# Reading side-chain changes in a nanobody against a DUF433 protein

The target was a bacterial DUF433 domain-containing protein: MSDRNIITIEPDKRAGKPCIRQMRITVYDVLAWLAAGMSHAEIVDDFPELTETDIRACLEFAADRNIL

The starting binder was a nanobody (VHH) of 120 residues: DVQLVESGGGLVQAGGSLRLSCAASGFTDDPYWDYWGRQAPGKGREWVSGIQWDTGRTAYASSVKGRFTISRDNAKNTLYLQMNNLKPEDTALYYCARITESGGILTHYWGQGTQVTVSS

Predicted structure:
Amino acid sequence: MSDRNIITIEPDKRAGKPCIRQMRITVYDVLAWLAAGMSHAEIVDDFPELTETDIRACLEFAADRNIL
Amino acid sequence: DVQLVESGGGLVQAGGSLRLSCAASGFTDDPYWDYWGRQAPGKGREWVSGIQWDTGRTAYASSVKGRFTISRDNAKNTLYLQMNNLKPEDTALYYCARITESGGILTHYWGQGTQVTVSS
């Protein structure tokens, strides 16, 4: 299972932070929402362009950083 | 010093309204995410509403959607929560919070909170 196609880094977008697909939503935005206590359902309800797979990709991205 | 200071809490009858304010000071970085949370007696913290700084997009917990409105005044560095049609179950300590990001590190800041009590 790979989430590498979901998370992209573009130098001119969000100061080069990792974003979800072509969106302006960064991995750090999603992590911040989860840390604030938003459920996955609440996130998707207010940001319907996101999917459960996108949220999981953000979590996997963060987990991979801890391994490195 | 970095500070978040809430105000506007109080005692209100069910069906009433309150407007909470959160004044931010001492921050050198723009927020990533500003939000309101609440904590009722004997319960854990509950997310209420937030605003994404870059886009201005807002999000709400399902329990307050349609009743609460988050907004901000960038010139005053102040976050607001307009609470309408209040219910006894909205009784809680309401706090604002700010998340900033630097170098991939998220830093959480919390205010002390302001009490909201809704009587039936």

The site spanned helices and loops of the target, combining aromatic and aliphatic surface with basic residues (Arg14, Lys17, Arg24) and acidic ones (Asp29, Glu42, Asp46, Glu49). All three of the nanobody's variable loops, or CDRs, touched it, as did part of the framework. Numbering runs sequentially along each chain and follows no antibody scheme.

All structures and binding effects described here were computed, not measured. Each variant added one mutation to the current lead, the best design up to that point.

## CDR2 and the target's charged surface

The D54K mutation reversed the charge of binder Asp54, which lay against target Arg14 and formed salt bridges with Arg14 and Arg24. Upon this change, the complex was predicted to form less readily. No reliable pose emerged, but repulsion between lysine and the arginines was a likely cause.

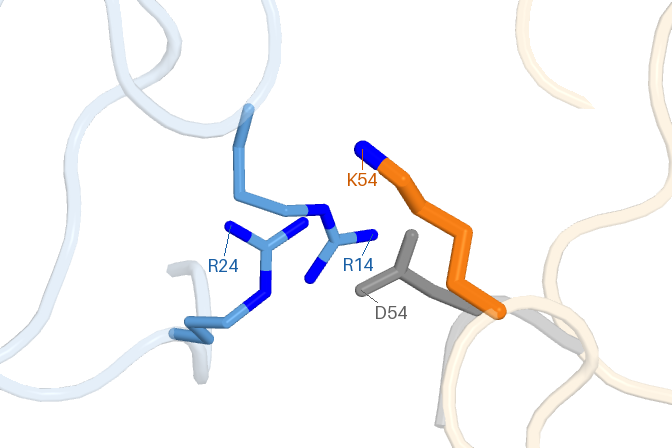
D54K laid onto the earlier design's pose, with the old side chain gray, the new one orange, and target Arg14 and Arg24 blue. Only one of the repeated predictions is pictured each time, with dashes for its possible hydrogen bonds; the text counts only contacts that most of the models share.

D54E lengthened the same arginine-bound aspartate by one carbon. What it produced was essentially unaltered predicted binding, so Asp54 stayed. Glutamate kept both salt bridges, suggesting that charge mattered more here than exact reach.

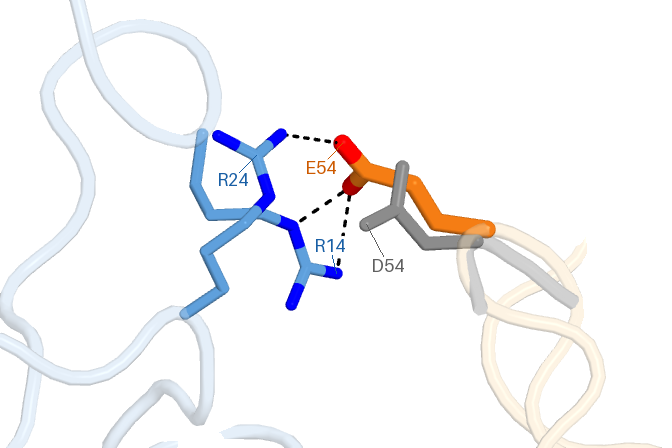
D54E beside target Arg14 and Arg24.

A59W put a large ring system in place of binder Ala59, which rested on target Met38 and Asp46. In the model, this variant engaged the target less strongly than the current lead did. It could not be placed with confidence, so a lack of room for tryptophan remained only a plausible explanation.

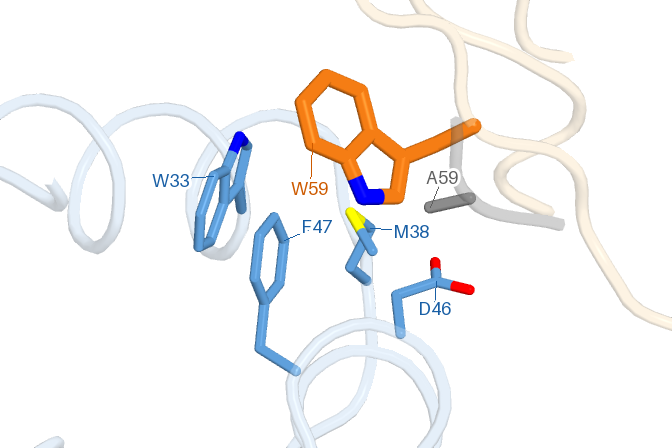
A59W with target Trp33, Met38, Asp46 and Phe47.

## CDR1 and CDR2 around the target's aromatic residues

Y32T shortened binder Tyr32, which touched target Lys17, Tyr28 and Asp29 and hydrogen-bonded to Thr26. Once it was introduced, the predicted interaction strengthened, and this variant became the current lead. Threonine traded those contacts for a hydrogen bond to target Asp29, while binder Leu106 left target Ala32. The bulky ring may have fitted awkwardly despite touching more residues.

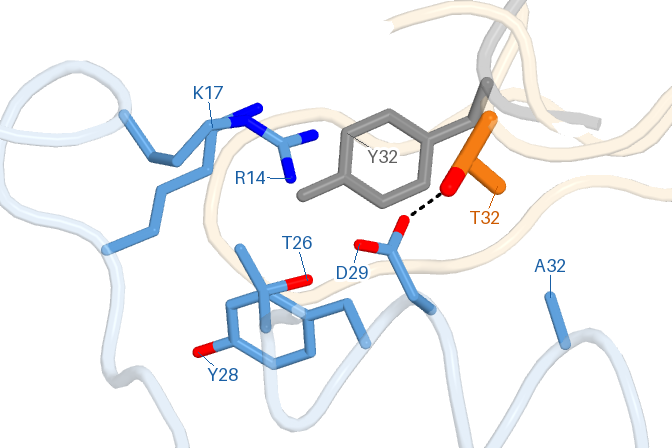
Y32T among target Lys17, Thr26, Tyr28 and Asp29.

R57W replaced binder Arg57, which hydrogen-bonded to the backbone of target Asp46, lay against Phe47 and paired with Glu49. This binder was predicted to bind about as strongly as the current lead and was not carried forward. Tryptophan touched target Arg24, Ile25 and Phe47, while binder Asp54 lost its packing against Arg14 and its salt bridge to Arg24. The broad ring's packing may have offset the missing polar bonds.

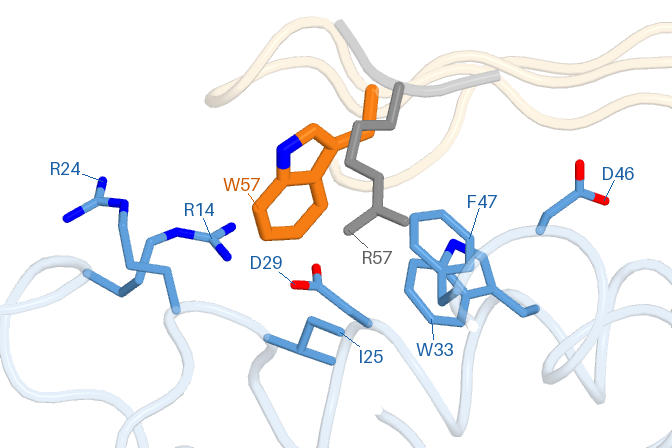
R57W near target Arg24, Ile25, Asp46 and Phe47.

A59N added an amide at binder Ala59, which in this lead touched only target Asp46. With asparagine there, the modelled complex formed far less readily. The side chain reached target Met38 and Phe47 as well, but binder Thr32 lost its hydrogen bond to Asp29. Together with A59W, this suggested a space too tight for larger residues.

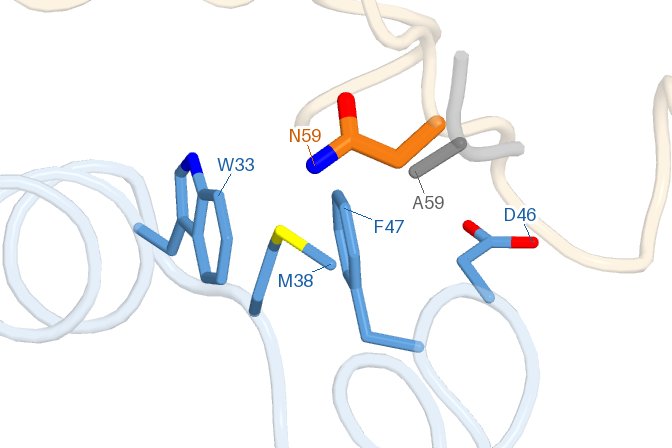
A59N with target Met38, Asp46 and Phe47.

## The helix around target Tyr28

L106F introduced an aromatic ring at binder Leu106, a CDR3 residue in contact with target Leu31. The result was weaker predicted binding. Phenylalanine kept Leu31 and added target Tyr28, so the contacts alone did not explain the decline.

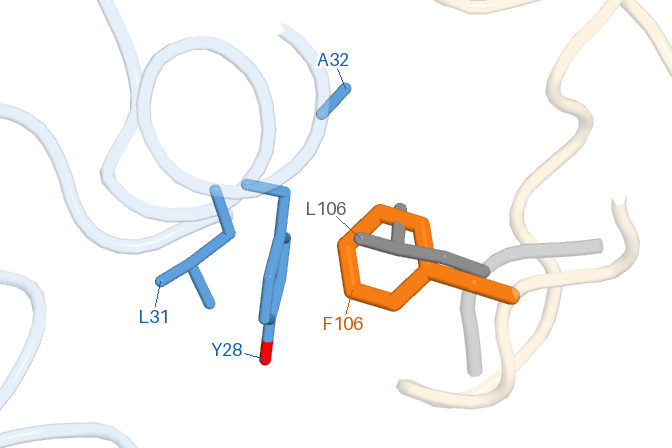
L106F beside target Tyr28, Leu31 and Ala32.

T32L exchanged binder Thr32, the hydrogen-bond partner of target Asp29, for a nonpolar residue. This variant was computed to engage the target more strongly than the current lead did, and took its place. Leucine gave up the hydrogen bond and settled against target Tyr28. A medium-sized aliphatic chain probably covered this surface better than threonine, without the bulk of tyrosine.

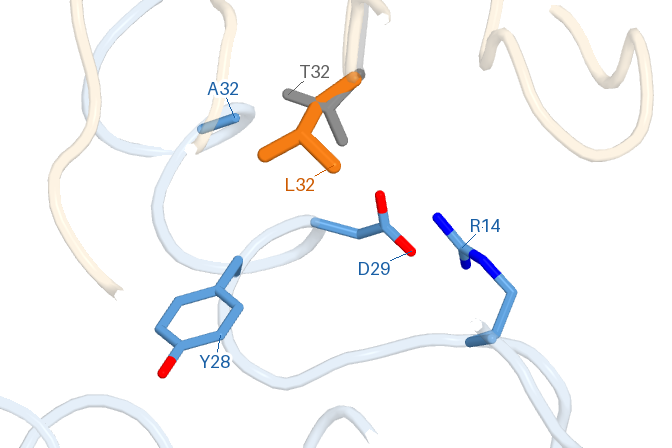
T32L near target Tyr28, Asp29 and Ala32.

## CDR2 and the edge of CDR3

R57F placed a phenyl ring at binder Arg57, still engaged with target Asp46, Phe47 and Glu49. Once it was made, the predicted interaction weakened sharply. Phenylalanine touched Asp46 and Phe47 without arginine's polar bonds. Binder Trp47 gained contact with target Ala36 but lost a hydrogen bond to Glu42, and binder Asp54 and Ala59 parted from target Arg24 and Asp46, respectively. Unlike tryptophan in the earlier lead, the smaller ring perhaps offered too little packing in return.

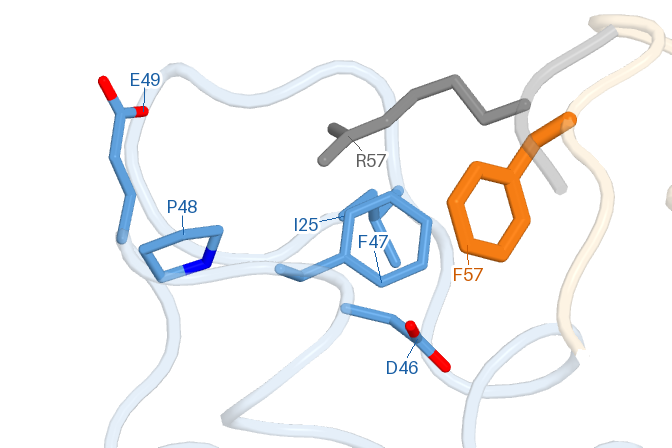
R57F with target Asp46, Phe47 and Glu49.

G103Q gave a side chain to binder Gly103, which had no lasting contact with the target. This binder was expected to bind about as strongly as the current lead, and glycine was retained. Glutamine found no stable partner either, and binder Trp33 lost contact with target Met38 at no evident cost. The position seemed to lie outside the interface.

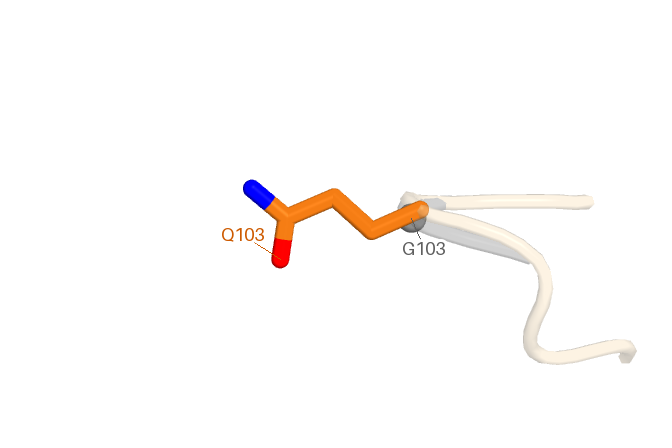
G103Q, with no target residue close enough to be drawn.

Q52T shortened binder Gln52, which hydrogen-bonded to target Asp29. Upon this mutation, the complex was predicted to form more readily, making the variant the current lead. Threonine nestled against target Trp33 and Phe47, and binder Asp30 gained a salt bridge with target Lys17. A compact fit against the rings, perhaps helped by that new pair, appeared to outweigh the lost hydrogen bond.

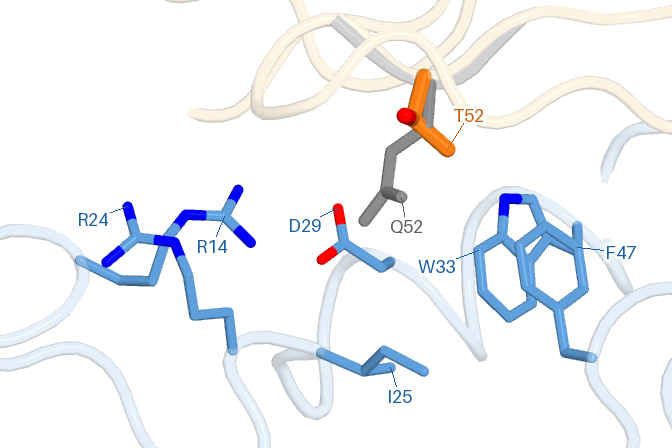
Q52T among target Asp29, Trp33 and Phe47.

D54N neutralized binder Asp54, the partner of target Arg14 and Arg24, while preserving its size. What it produced was far weaker predicted binding. Asparagine still lay against Arg14 but formed neither salt bridge. Read alongside the lysine and glutamate variants, this pointed to negative charge as the position's main contribution.

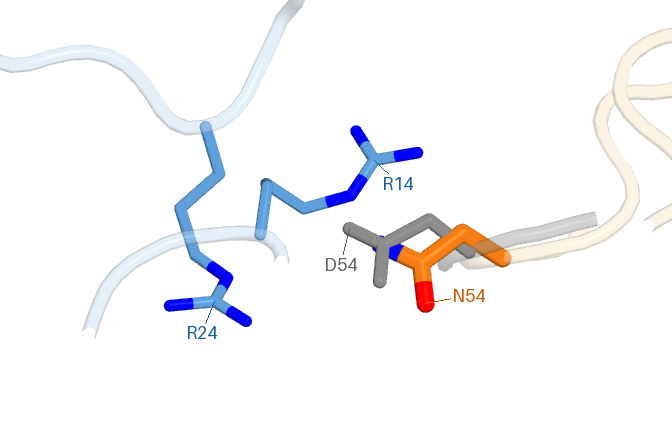
D54N beside target Arg14 and Arg24.

R57E reversed the charge of binder Arg57, which held target Glu49, Phe47 and the Asp46 backbone. The modelled variant engaged the target far less strongly than the current lead did. Glutamate kept the Phe47 contact but lost both polar bonds and sat near Glu49, which probably repelled it. New contacts from binder Trp33 and Ala59 to target Phe47 evidently did not compensate.

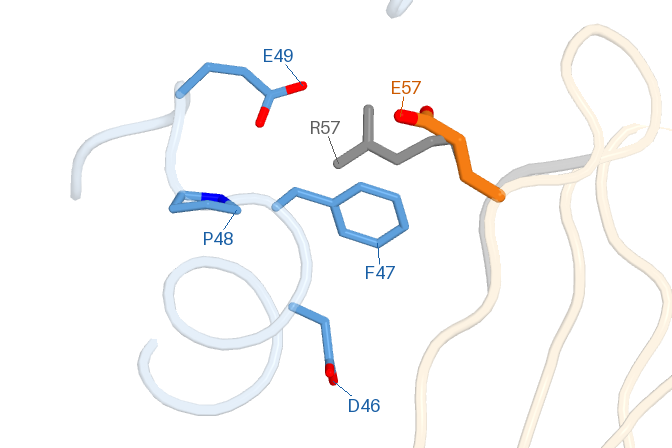
R57E with target Asp46, Phe47 and Glu49.

T52I enlarged binder Thr52, which sat against target Trp33 and Phe47. With isoleucine introduced, the computed interaction weakened. The side chain kept target Trp33 but exchanged Phe47 for Asp29. Binder Leu32, Ala59 and Leu106 gained contacts, while binder Asp30 lost its salt bridge to target Lys17. Extra nonpolar bulk beside a carboxylate may have unsettled the fit.

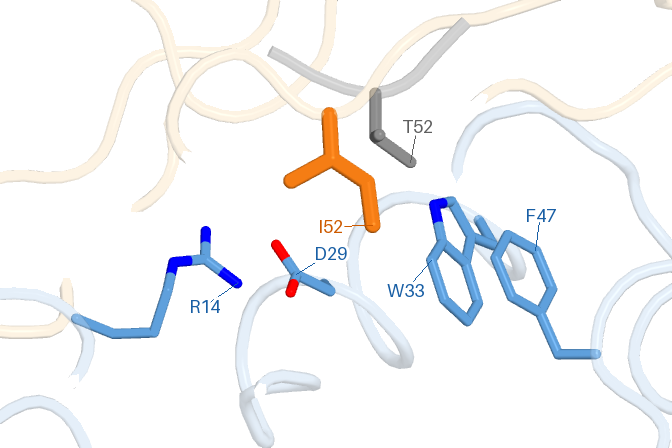
T52I among target Asp29, Trp33 and Phe47.

## CDR3 beside target Tyr28

L106V trimmed binder Leu106, which by then touched both target Tyr28 and Leu31. This binder was predicted to bind more weakly than the current lead. Valine reached only Tyr28. Since phenylalanine had also fared worse, leucine's particular length and shape seemed to suit this patch.

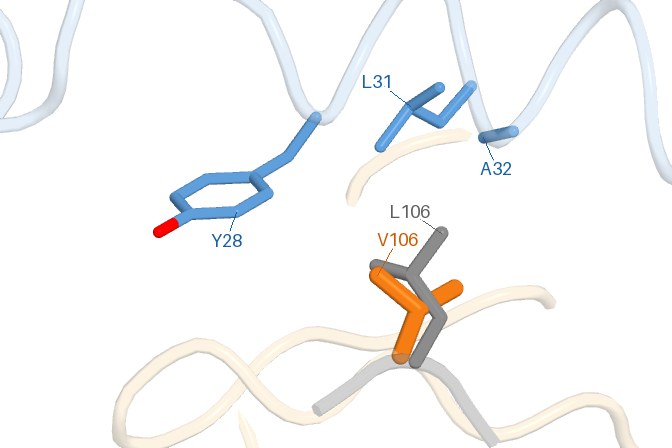
L106V beside target Tyr28, Leu31 and Ala32.

G104I added a branched side chain at binder Gly104, which only grazed target Tyr28. After this mutation, the modelled complex formed less readily. Isoleucine merely brushed target Tyr28 and Arg65. Binder Trp33 and Trp47 gained packing, but the polar links from binder Asp30 and Trp47 to target Lys17 and Glu42 disappeared. Glycine may have allowed a loop shape that isoleucine disfavored.

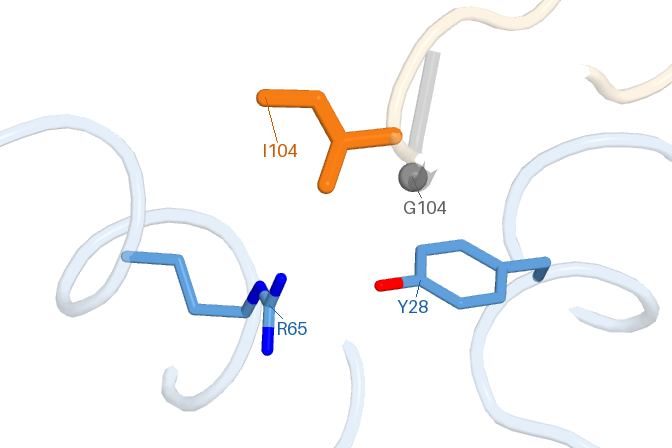
G104I near target Tyr28 and Arg65.

## The whole interface

The best design carried Y32L, reached by way of threonine, and Q52T. It was predicted to bind far better than the starting nanobody.

Its sequence was: DVQLVESGGGLVQAGGSLRLSCAASGFTDDPLWDYWGRQAPGKGREWVSGITWDTGRTAYASSVKGRFTISRDNAKNTLYLQMNNLKPEDTALYYCARITESGGILTHYWGQGTQVTVSS

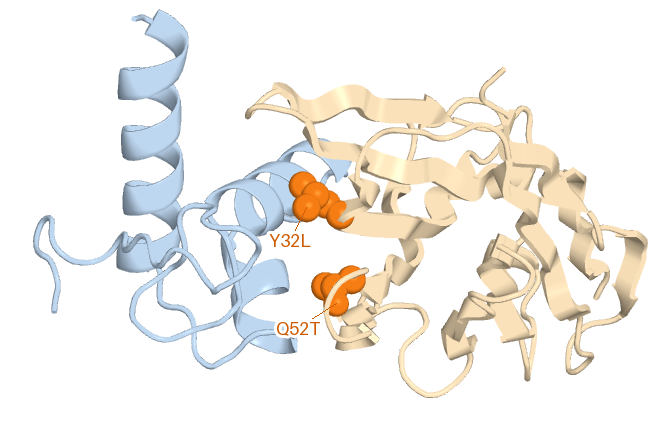
The final complex, with the target pale blue, the binder pale orange, and side chains that differ from the start as orange spheres.

The predictions favored a CDR2 that matched the target's charges: an acid at binder position 54 for target Arg14 and Arg24, and arginine at 57 for target Glu49 and the Asp46 backbone. Tryptophan was a comparable option at 57 in the one lead where it was tried. For packing, they favored leucine at binder position 32 against target Tyr28, threonine at 52 against Trp33 and Phe47, and leucine at 106 against Tyr28 and Leu31. Binder Asp30, Trp33, Tyr35, Trp47, Tyr60, Lys65, Ile99 and Glu101 completed the modelled interface, although none was varied.

The predictions argued against removing the binder's negative charge at 54, placing glutamate or phenylalanine at 57, enlarging Thr52, Ala59 or Gly104, and resizing Leu106. Overall, they rewarded complementary charge and well-fitting side chains of modest size over added bulk.